# Fitting a minibinder to riboflavin kinase

How does a small helical protein hold on to a surface that is partly greasy and partly charged? This site on riboflavin kinase from Candidatus Ornithospirochaeta mixes aromatic rings and prolines with lysines and glutamates. A binder has to cover the nonpolar parts without burying polar groups that have no partner.

The target sequence: MQYISVLTGKVIHGKGLGRTVGMPTANLQPARGSEIPPQGVYASLVHIKDGVYIGVTNIGERPTVDNDSRFTIETNINSFDKDIYGETMTLTILYFLRPIKKMKSLKEVKEQVDKDMAKAIALISQEKISQ

The starting binder, 74 residues long: MKINLKDFTKKDIRELKRIMRKIASTPATSEEMRKLNKELFKKIDAVIEKNGLEPSLKQLAKAMKILTEAMEEE

Structure prediction before any mutation:
């Protein structure tokens, strides 16, 4: 299976809208020195504990007052409702799905996340995951 | 040196936006999606190279931010 990037780190609490609308979301604090993919929305595989799940990963960048950009790595995990704060999570970033866009409402956010997840499931289910 | 908006021609922006819209709007097979992803990133790297810069994840990330902002303008 081809992939764009692999990210590993601890699950932290974030500022994403996913929790507000009842969608399961995990924010990743990546290991120091990690190479972060460009901002965008991606289909991903999520390794957490001893499970593997389909995910939609949102990578955002925001300017800071110092010369470094801050980034956020938020993943909605398909069929997952456990609290995993502080656990180690590994993301295999598979497909760029779309650029980040501003949403006008929480309803619009939920609708877009549902579309993204359906697309991620369709793409990943077509892959012959051998090995 | 970093890539910035002036390093993209109008044709570059138009072509890259078309590819990004195609990726975002069309239900695709995994094969089609892989091809579109490769095409997008390859074309961004080509813009970086023709402006005398070496492709890197930092340059790609900056270019994607430029393109994302261009997609928001309408």
């Amino acid at each position: 299976m081809q992939y764009i990037s692999v990210l590993t780190g601890k699950v932290i609490h974030g500022k994403g809208l996913g929790r507000t609308v009842g969608m399961p979301t995990a924010n990743l604090q990546p290991a120091r020195g990690s190479e972060i993919p460009p901002q965008g929305v991606y289909a991903s595989l999520v390794h957490i504990k001893d499970g593997v799940y389909i995910g939609v990963t949102n990578i955002g960048e925001r300017p800071t007052v110092d010369n470094d950009s801050r980034f956020t790595i938020e993943t909605n995990i398909n069929s997952f409702d456990k609290d995993i704060y502080g656990e180690t999570m590994t993301l295999t970033i598979l497909y760029f799905l779309r650029p980040i866009k501003k949403m006008k409402s929480l309803k619009e956010v939920k609708e877009q996340v549902d579309k993204d997840m359906a697309k991620a499931i369709a793409l990943i289910s077509q892959e012959k995951i051998s090995q | 040196m970093k890539i910035n908006l002036k390093d993209f021609t109008k044709k570059d922006i138009r072509e890259l936006k078309r590819i990004m819209r195609k990726i975002a709007s069309t239900p695709a097979t995994s094969e089609e999606m892989r091809k579109l992803n490769k095409e997008l990133f390859k074309k961004i790297d080509a813009v970086i190279e023709k402006n005398g810069l070496e492709p890197s994840l930092k340059q790609l990330a900056k270019a994607m931010k430029i393109l994302t902002e261009a997609m928001e303008e309408e």

Every structure and outcome here comes from computation, and none from measurement. At the start, the binder's helices 1 and 2 lie over the target's Y95, F96, L97 and a neighbouring helix, while helix 3 reaches the loop around the target's P38. Each round mutates the baseline, meaning the best design so far.

## Helix 3 and the target's proline loop

What's the verdict on P to S at position 27 with T to D at position 68? Favourable: predicted binding improves. Loop position 27 has no steady contact with the target either way. In helix 3, T68 rests against the target's P99, whereas D68 hydrogen bonds to the target's Q39. A carboxylate suits that amide, but replacing a proline can also relax a loop, so neither mutation gets sole credit. Both enter the baseline.

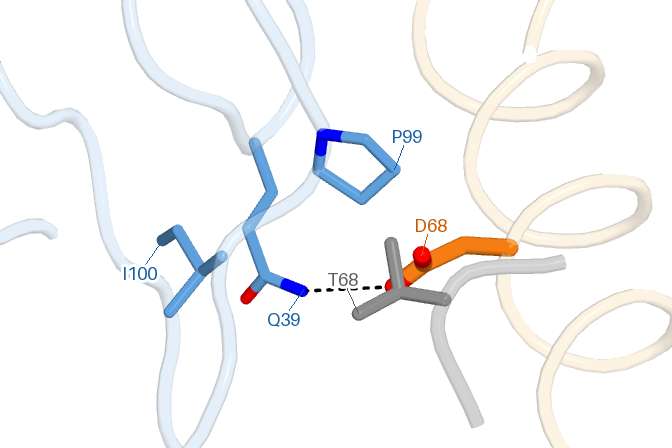
T to D at position 68, with the old side chain gray, the new one orange, and the target's Q39, P99 and I100 blue. Here and below, any dashes link polar atoms that lie close in one sampled model; the description keeps to bonds found in a majority of the models.

Does A to R at position 61 weaken the interaction? No, the predicted interaction becomes far tighter. Alanine reaches only the target's P38. Arginine lies along the target's I36, P37, P38 and F71, hydrogen bonds to the I36 backbone and forms a salt bridge with the target's E61. The binder's L57 loses some loop contact, but a long nonpolar stem with a charged tip apparently suits this mixed surface. R61 joins the baseline.

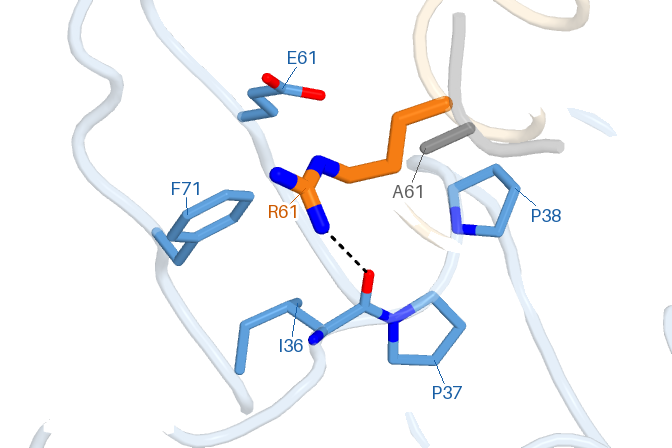
A to R at position 61, beside the target's I36, P37, P38, E61 and F71.

## Helix 2 and its neighbours

True or false: I to L at position 23 with R to N at position 34 changes binding very little. False; predicted binding deteriorates. In helix 1, L23 keeps the target's F96 and gains a backbone hydrogen bond to K119, but loses L97. In helix 2, R34 covers the target's Y95 and L123 and bonds to the L123 backbone, while the shorter N34 only grazes the surface. Either loss could be responsible, and the baseline stays.

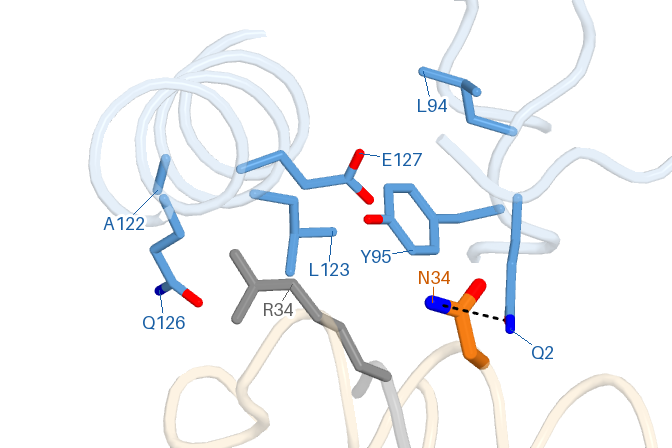
R to N at position 34, near the target's Q2, Y95, L123 and E127.

What about N to K at position 4 with R to I at position 34? Neutral, with predicted binding about the same. Loop position 4 has no steady target contact before or after. I34 gives up the target's L123 but still leans on Y95, which suggests that arginine's charge is dispensable here. Neither mutation is kept.

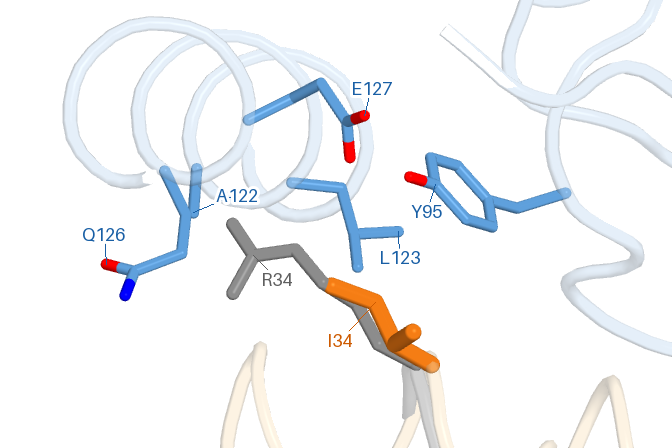
R to I at position 34, near the target's Y95, L123 and E127.

Does K to R at position 2 with S to G at position 30 weaken the interaction? No, it is essentially unaffected in the prediction. The binder's K2 only brushes the target's N67, and R2 finds no lasting partner. G30, in helix 2, trades serine's contact with the target's L123 for a backbone hydrogen bond to Q126. The baseline is retained.

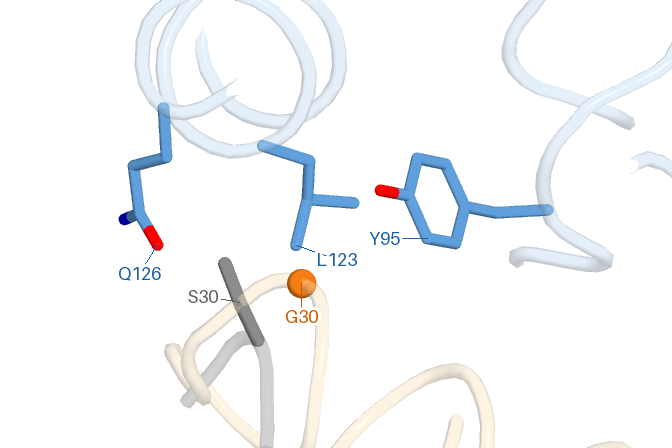
S to G at position 30, with the old binder laid onto the new pose near the target's Y95, L123 and Q126.

True or false: R to W at position 34 with K to Y at position 65 makes little difference. True, as predicted binding holds level. W34 leaves the target's L123 and spreads over Q2, Y3 and Y95. In helix 3, Y65 settles against the target's Q39 and P63, where lysine hardly makes contact. The binder's F41 loses the target's I4, among other shifts, so gains and losses may cancel. Both rings are set aside.

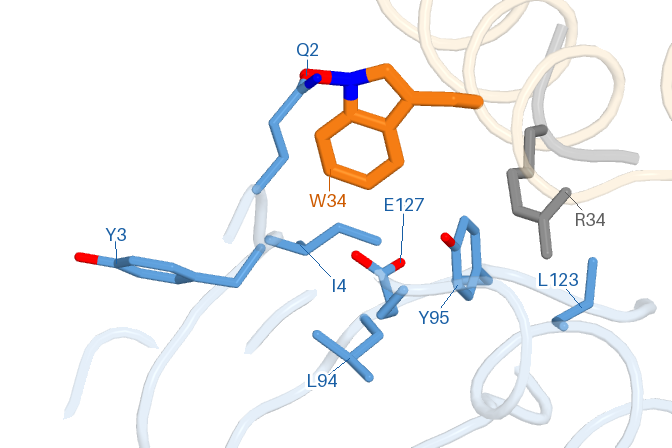
R to W at position 34, among the target's Q2, Y3, Y95 and L123.

What's the verdict on S to G at position 30 by itself? Neutral: predicted binding is about unchanged. Serine's contact with the target's L123 dwindles to glancing approaches, and this time there is no bond to Q126. The side chain seems to contribute little, though S30 stays.

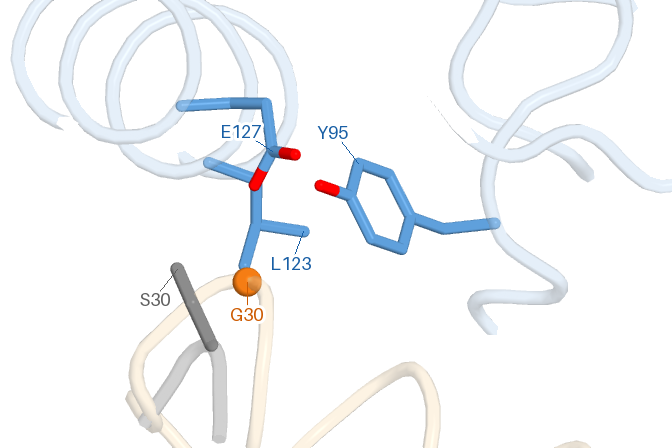
S to G at position 30, with the old binder superimposed on the new pose beside the target's Y95, L123 and E127.

Does S to V at position 30 with D to E at position 68 loosen the complex? No, the modelled interaction is much the same. V30 extends its contact from the target's L123 to A122 and Q126. E68 preserves the hydrogen bond to the target's Q39 and also reaches P99, so either acid appears to fit. Neither is adopted.

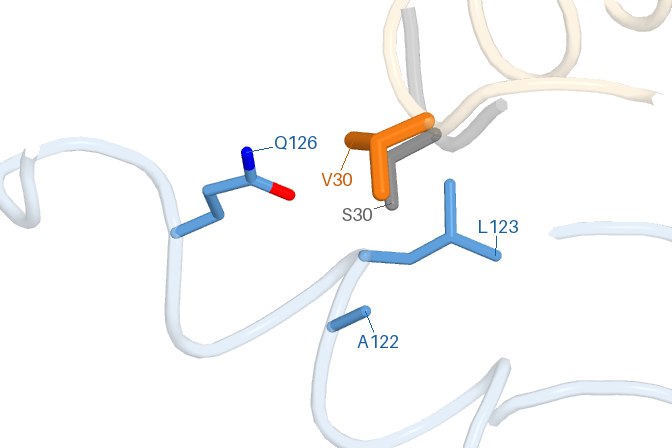
S to V at position 30, next to the target's A122, L123 and Q126.

True or false: S to R at position 30 with L to E at position 60 changes binding very little. True, according to the prediction. R30 leaves the target's L123 for Y95, a salt bridge with E127 and hydrogen bonds to Q126 and S130. In helix 3, E60 largely gives up leucine's contact with the target's P38. The effects may offset each other, or both may be small. The baseline stands.

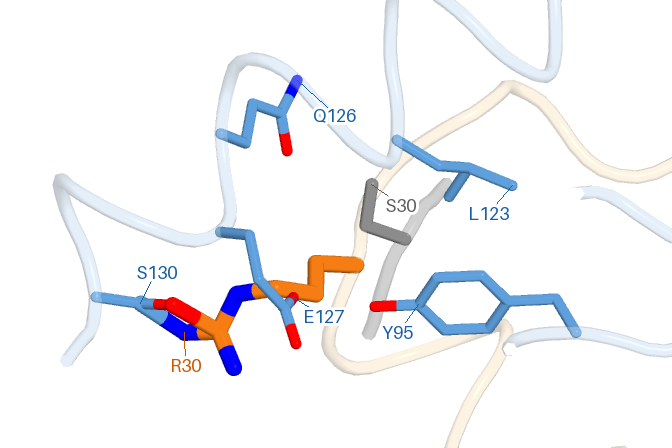
S to R at position 30, with the old binder laid onto the new pose near the target's Y95, Q126, E127 and S130.

How should we judge R to I at position 34 with E to Q at position 74? Neutral, with no clear shift in predicted binding. The binder's last residue has no steady target contact in either form. I34 touches the target's Y95 and L123 without arginine's hydrogen bond, again suggesting that nonpolar cover is enough. The pair is dropped.

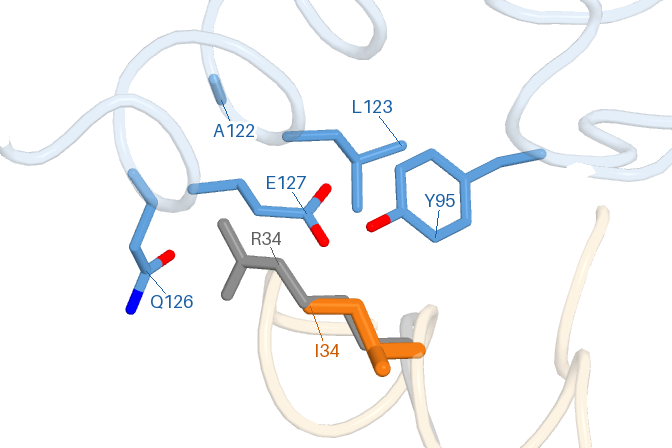
R to I at position 34, beside the target's Y95, A122 and L123.

## The proline loop and the aromatic patch

Does R to K at position 61 weaken the interaction? Yes, the predicted interaction weakens. Lysine retains the hydrogen bond to the target's I36 backbone and contact with P38 and F71, but loses P37 and the salt bridge to the target's E61. Both residues are positive, so arginine's longer reach and broad, flat tip probably matter. R61 remains.

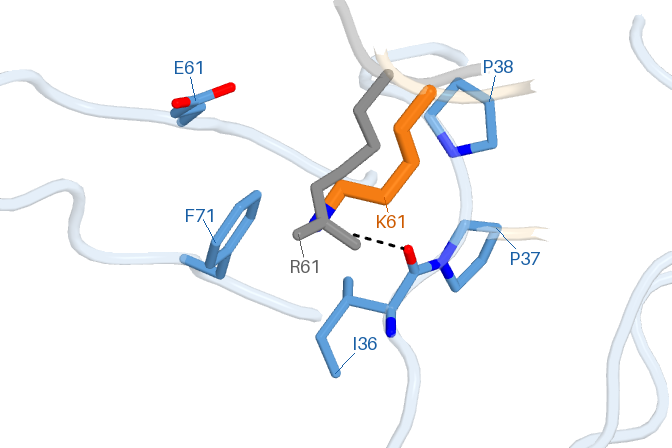
R to K at position 61, with the target's I36, P37, P38, E61 and F71.

True or false: K to E at position 2 changes binding very little. True; the prediction scarcely moves. Only a faint contact with the target's N67 disappears, and a charge reversal so far out on the binder's tail presumably goes unnoticed. K2 stays.

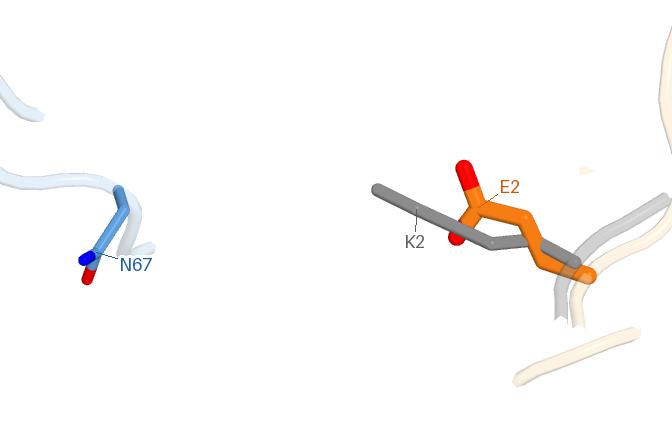
K to E at position 2, near the target's N67.

What's the verdict on F to Y at position 41? Unfavourable, with far weaker predicted binding. From helix 2, F41 touches the target's I4 and F96, while Y41 keeps only I4. The added hydroxyl probably fits poorly in this nonpolar spot, where it would shed water and might displace the ring. A new hydrogen bond from the binder's R34 to the target's Y95 does not compensate, and F41 is retained.

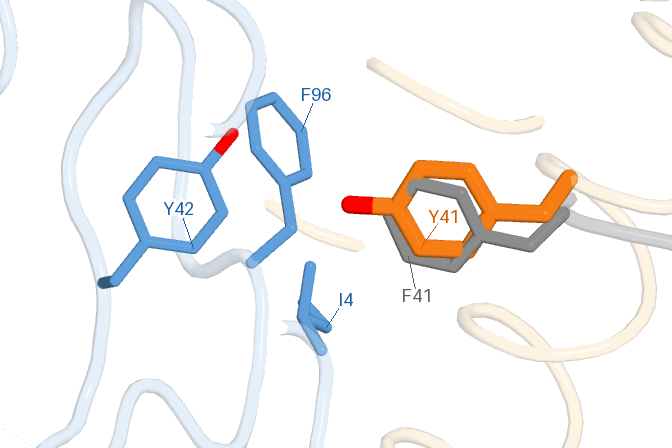
F to Y at position 41, among the target's I4, Y42 and F96.

## The connecting loop and helix 3

Does T to S at position 26 weaken the interaction? No, the computed interaction is essentially unaffected. In the loop between helices 1 and 2, both residues merely skim the target's K119, so threonine's methyl group seems to do little. The baseline is unchanged.

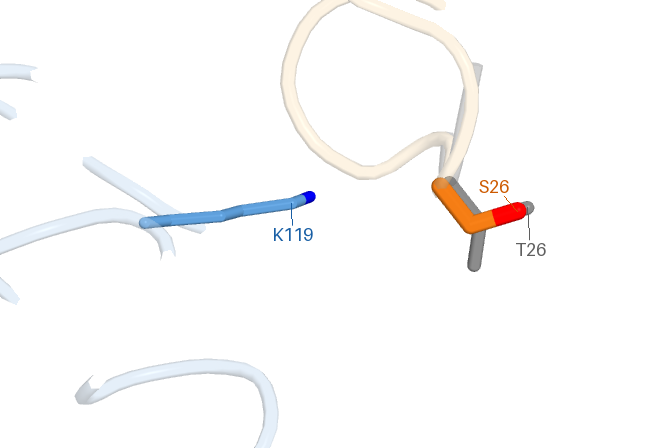
T to S at position 26, near the target's K119.

True or false: K to R at position 2 with L to W at position 57 has little effect. True, as far as predicted binding goes. R2 again has no steady partner. In helix 3, L57 touches the target's E35, whereas W57 hydrogen bonds to it and spreads across M1, Y3, S5, P37 and P38. Contacts shift elsewhere too, and it is unclear why so much added surface earns nothing. Neither mutation is kept.

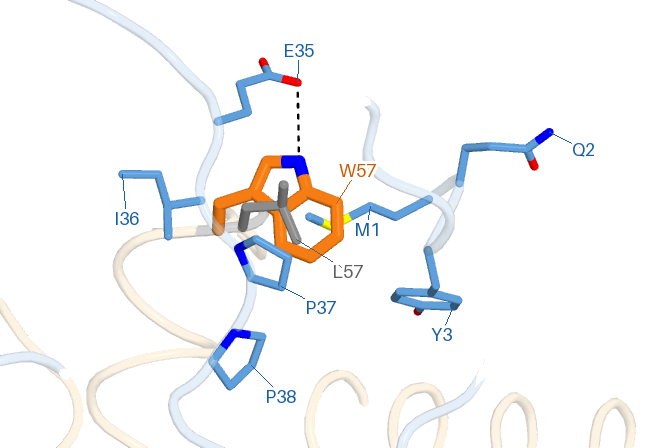
L to W at position 57, against the target's M1, Y3, E35, P37 and P38.

What do we make of T to D at position 26 with L to M at position 57? Favourable: predicted binding improves. Where threonine hardly touches the target, D26 forms salt bridges with its K115 and K119. Flexible M57 keeps the target's E35 and adds I36 and P37. Both changes make chemical sense, but this round cannot separate them. Both go into the baseline.

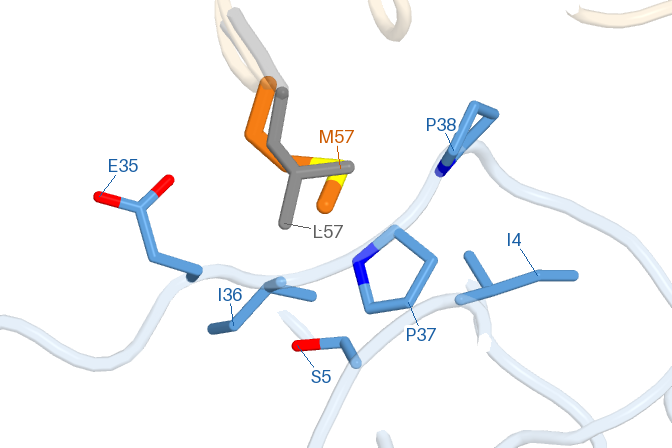
L to M at position 57, along the target's E35, I36, P37 and P38.

Does D to S at position 26 with L to A at position 60 weaken the interaction? No, it stays about the same in the prediction. S26 loses both salt bridges, and A60 nearly lets go of the target's P38, which the binder's F41 now touches. This cautions against crediting the previous gain to the salt bridges alone. The baseline keeps D26 and L60.

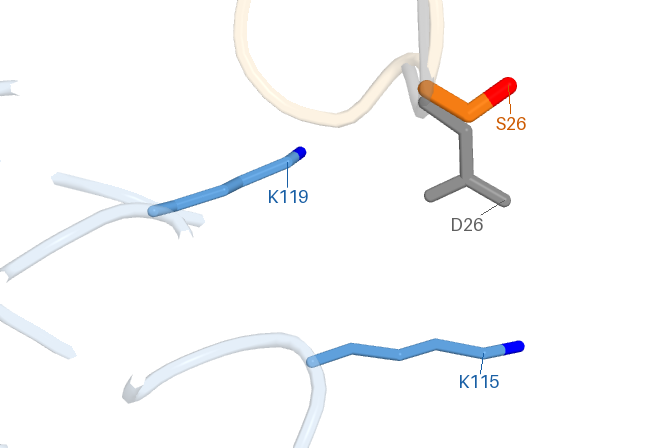
D to S at position 26, near the target's K115 and K119.

True or false: D to N at position 26 with R to Y at position 61 changes binding very little. False; predicted binding deteriorates. Uncharged N26 forfeits the salt bridges. Y61 touches the target's P38 and F71 and hydrogen bonds to its E61, but loses P37 and the I36 backbone bond. The binder's D68 also parts from the target's Q39. Since serine is tolerated at 26, losing arginine is the likelier cause, and the baseline stays.

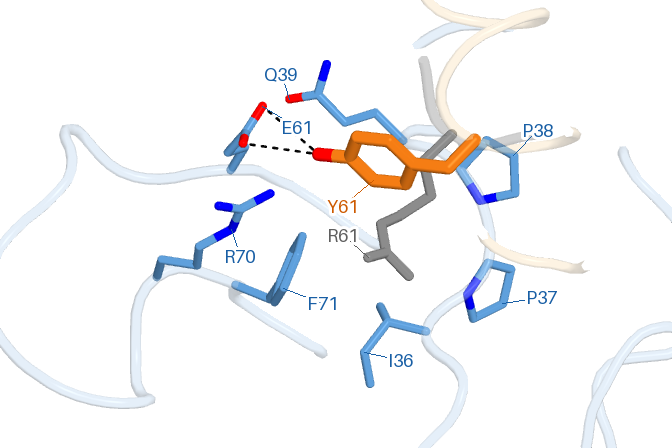
R to Y at position 61, beside the target's I36, P37, P38, E61 and F71.

## The interface as a whole

The best design comes from round 16, and its predicted binding is far better than the starting binder's. It carries D26, S27, M57, R61 and D68.

Its sequence: MKINLKDFTKKDIRELKRIMRKIASDSATSEEMRKLNKELFKKIDAVIEKNGLEPSMKQLRKAMKILDEAMEEE

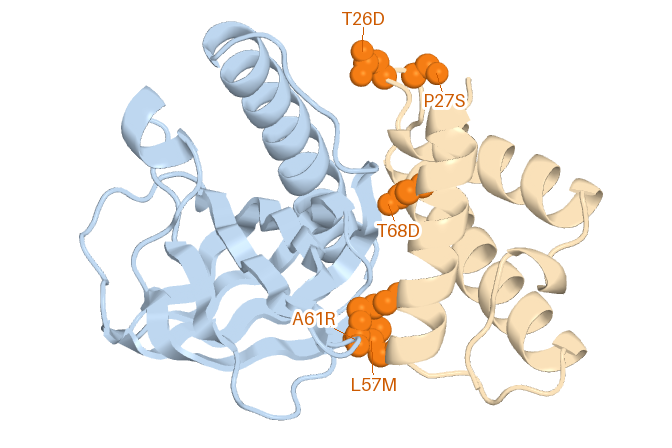
The whole final complex, with the target pale blue, the binder pale orange, and side chains that differ from the start as orange spheres.

So what does this target want? The predictions most clearly favor arginine at binder position 61 and phenylalanine at 41. R61 lies across the target's P37, P38 and F71 and bonds to the I36 backbone, although its salt bridge to the target's E61 is absent from the final model. F41 covers the target's I4 and F96. The binder's M20, I23, L40 and M64 also surround F96, while N37 bonds to its backbone, but these are not tested individually.

At the rim, the predictions favor a design with methionine at 57 and acids at 26 and 68, facing the target's lysines and Q39, though each arrives with a second mutation. Position 34 accepts varied side chains that cover the target's Y95, and positions 2, 30 and 60 appear tolerant. The predictions argue against tyrosine at 41, against alanine, lysine and probably tyrosine at 61, and against pairing L23 with N34. They give no reward for extra bulk alone.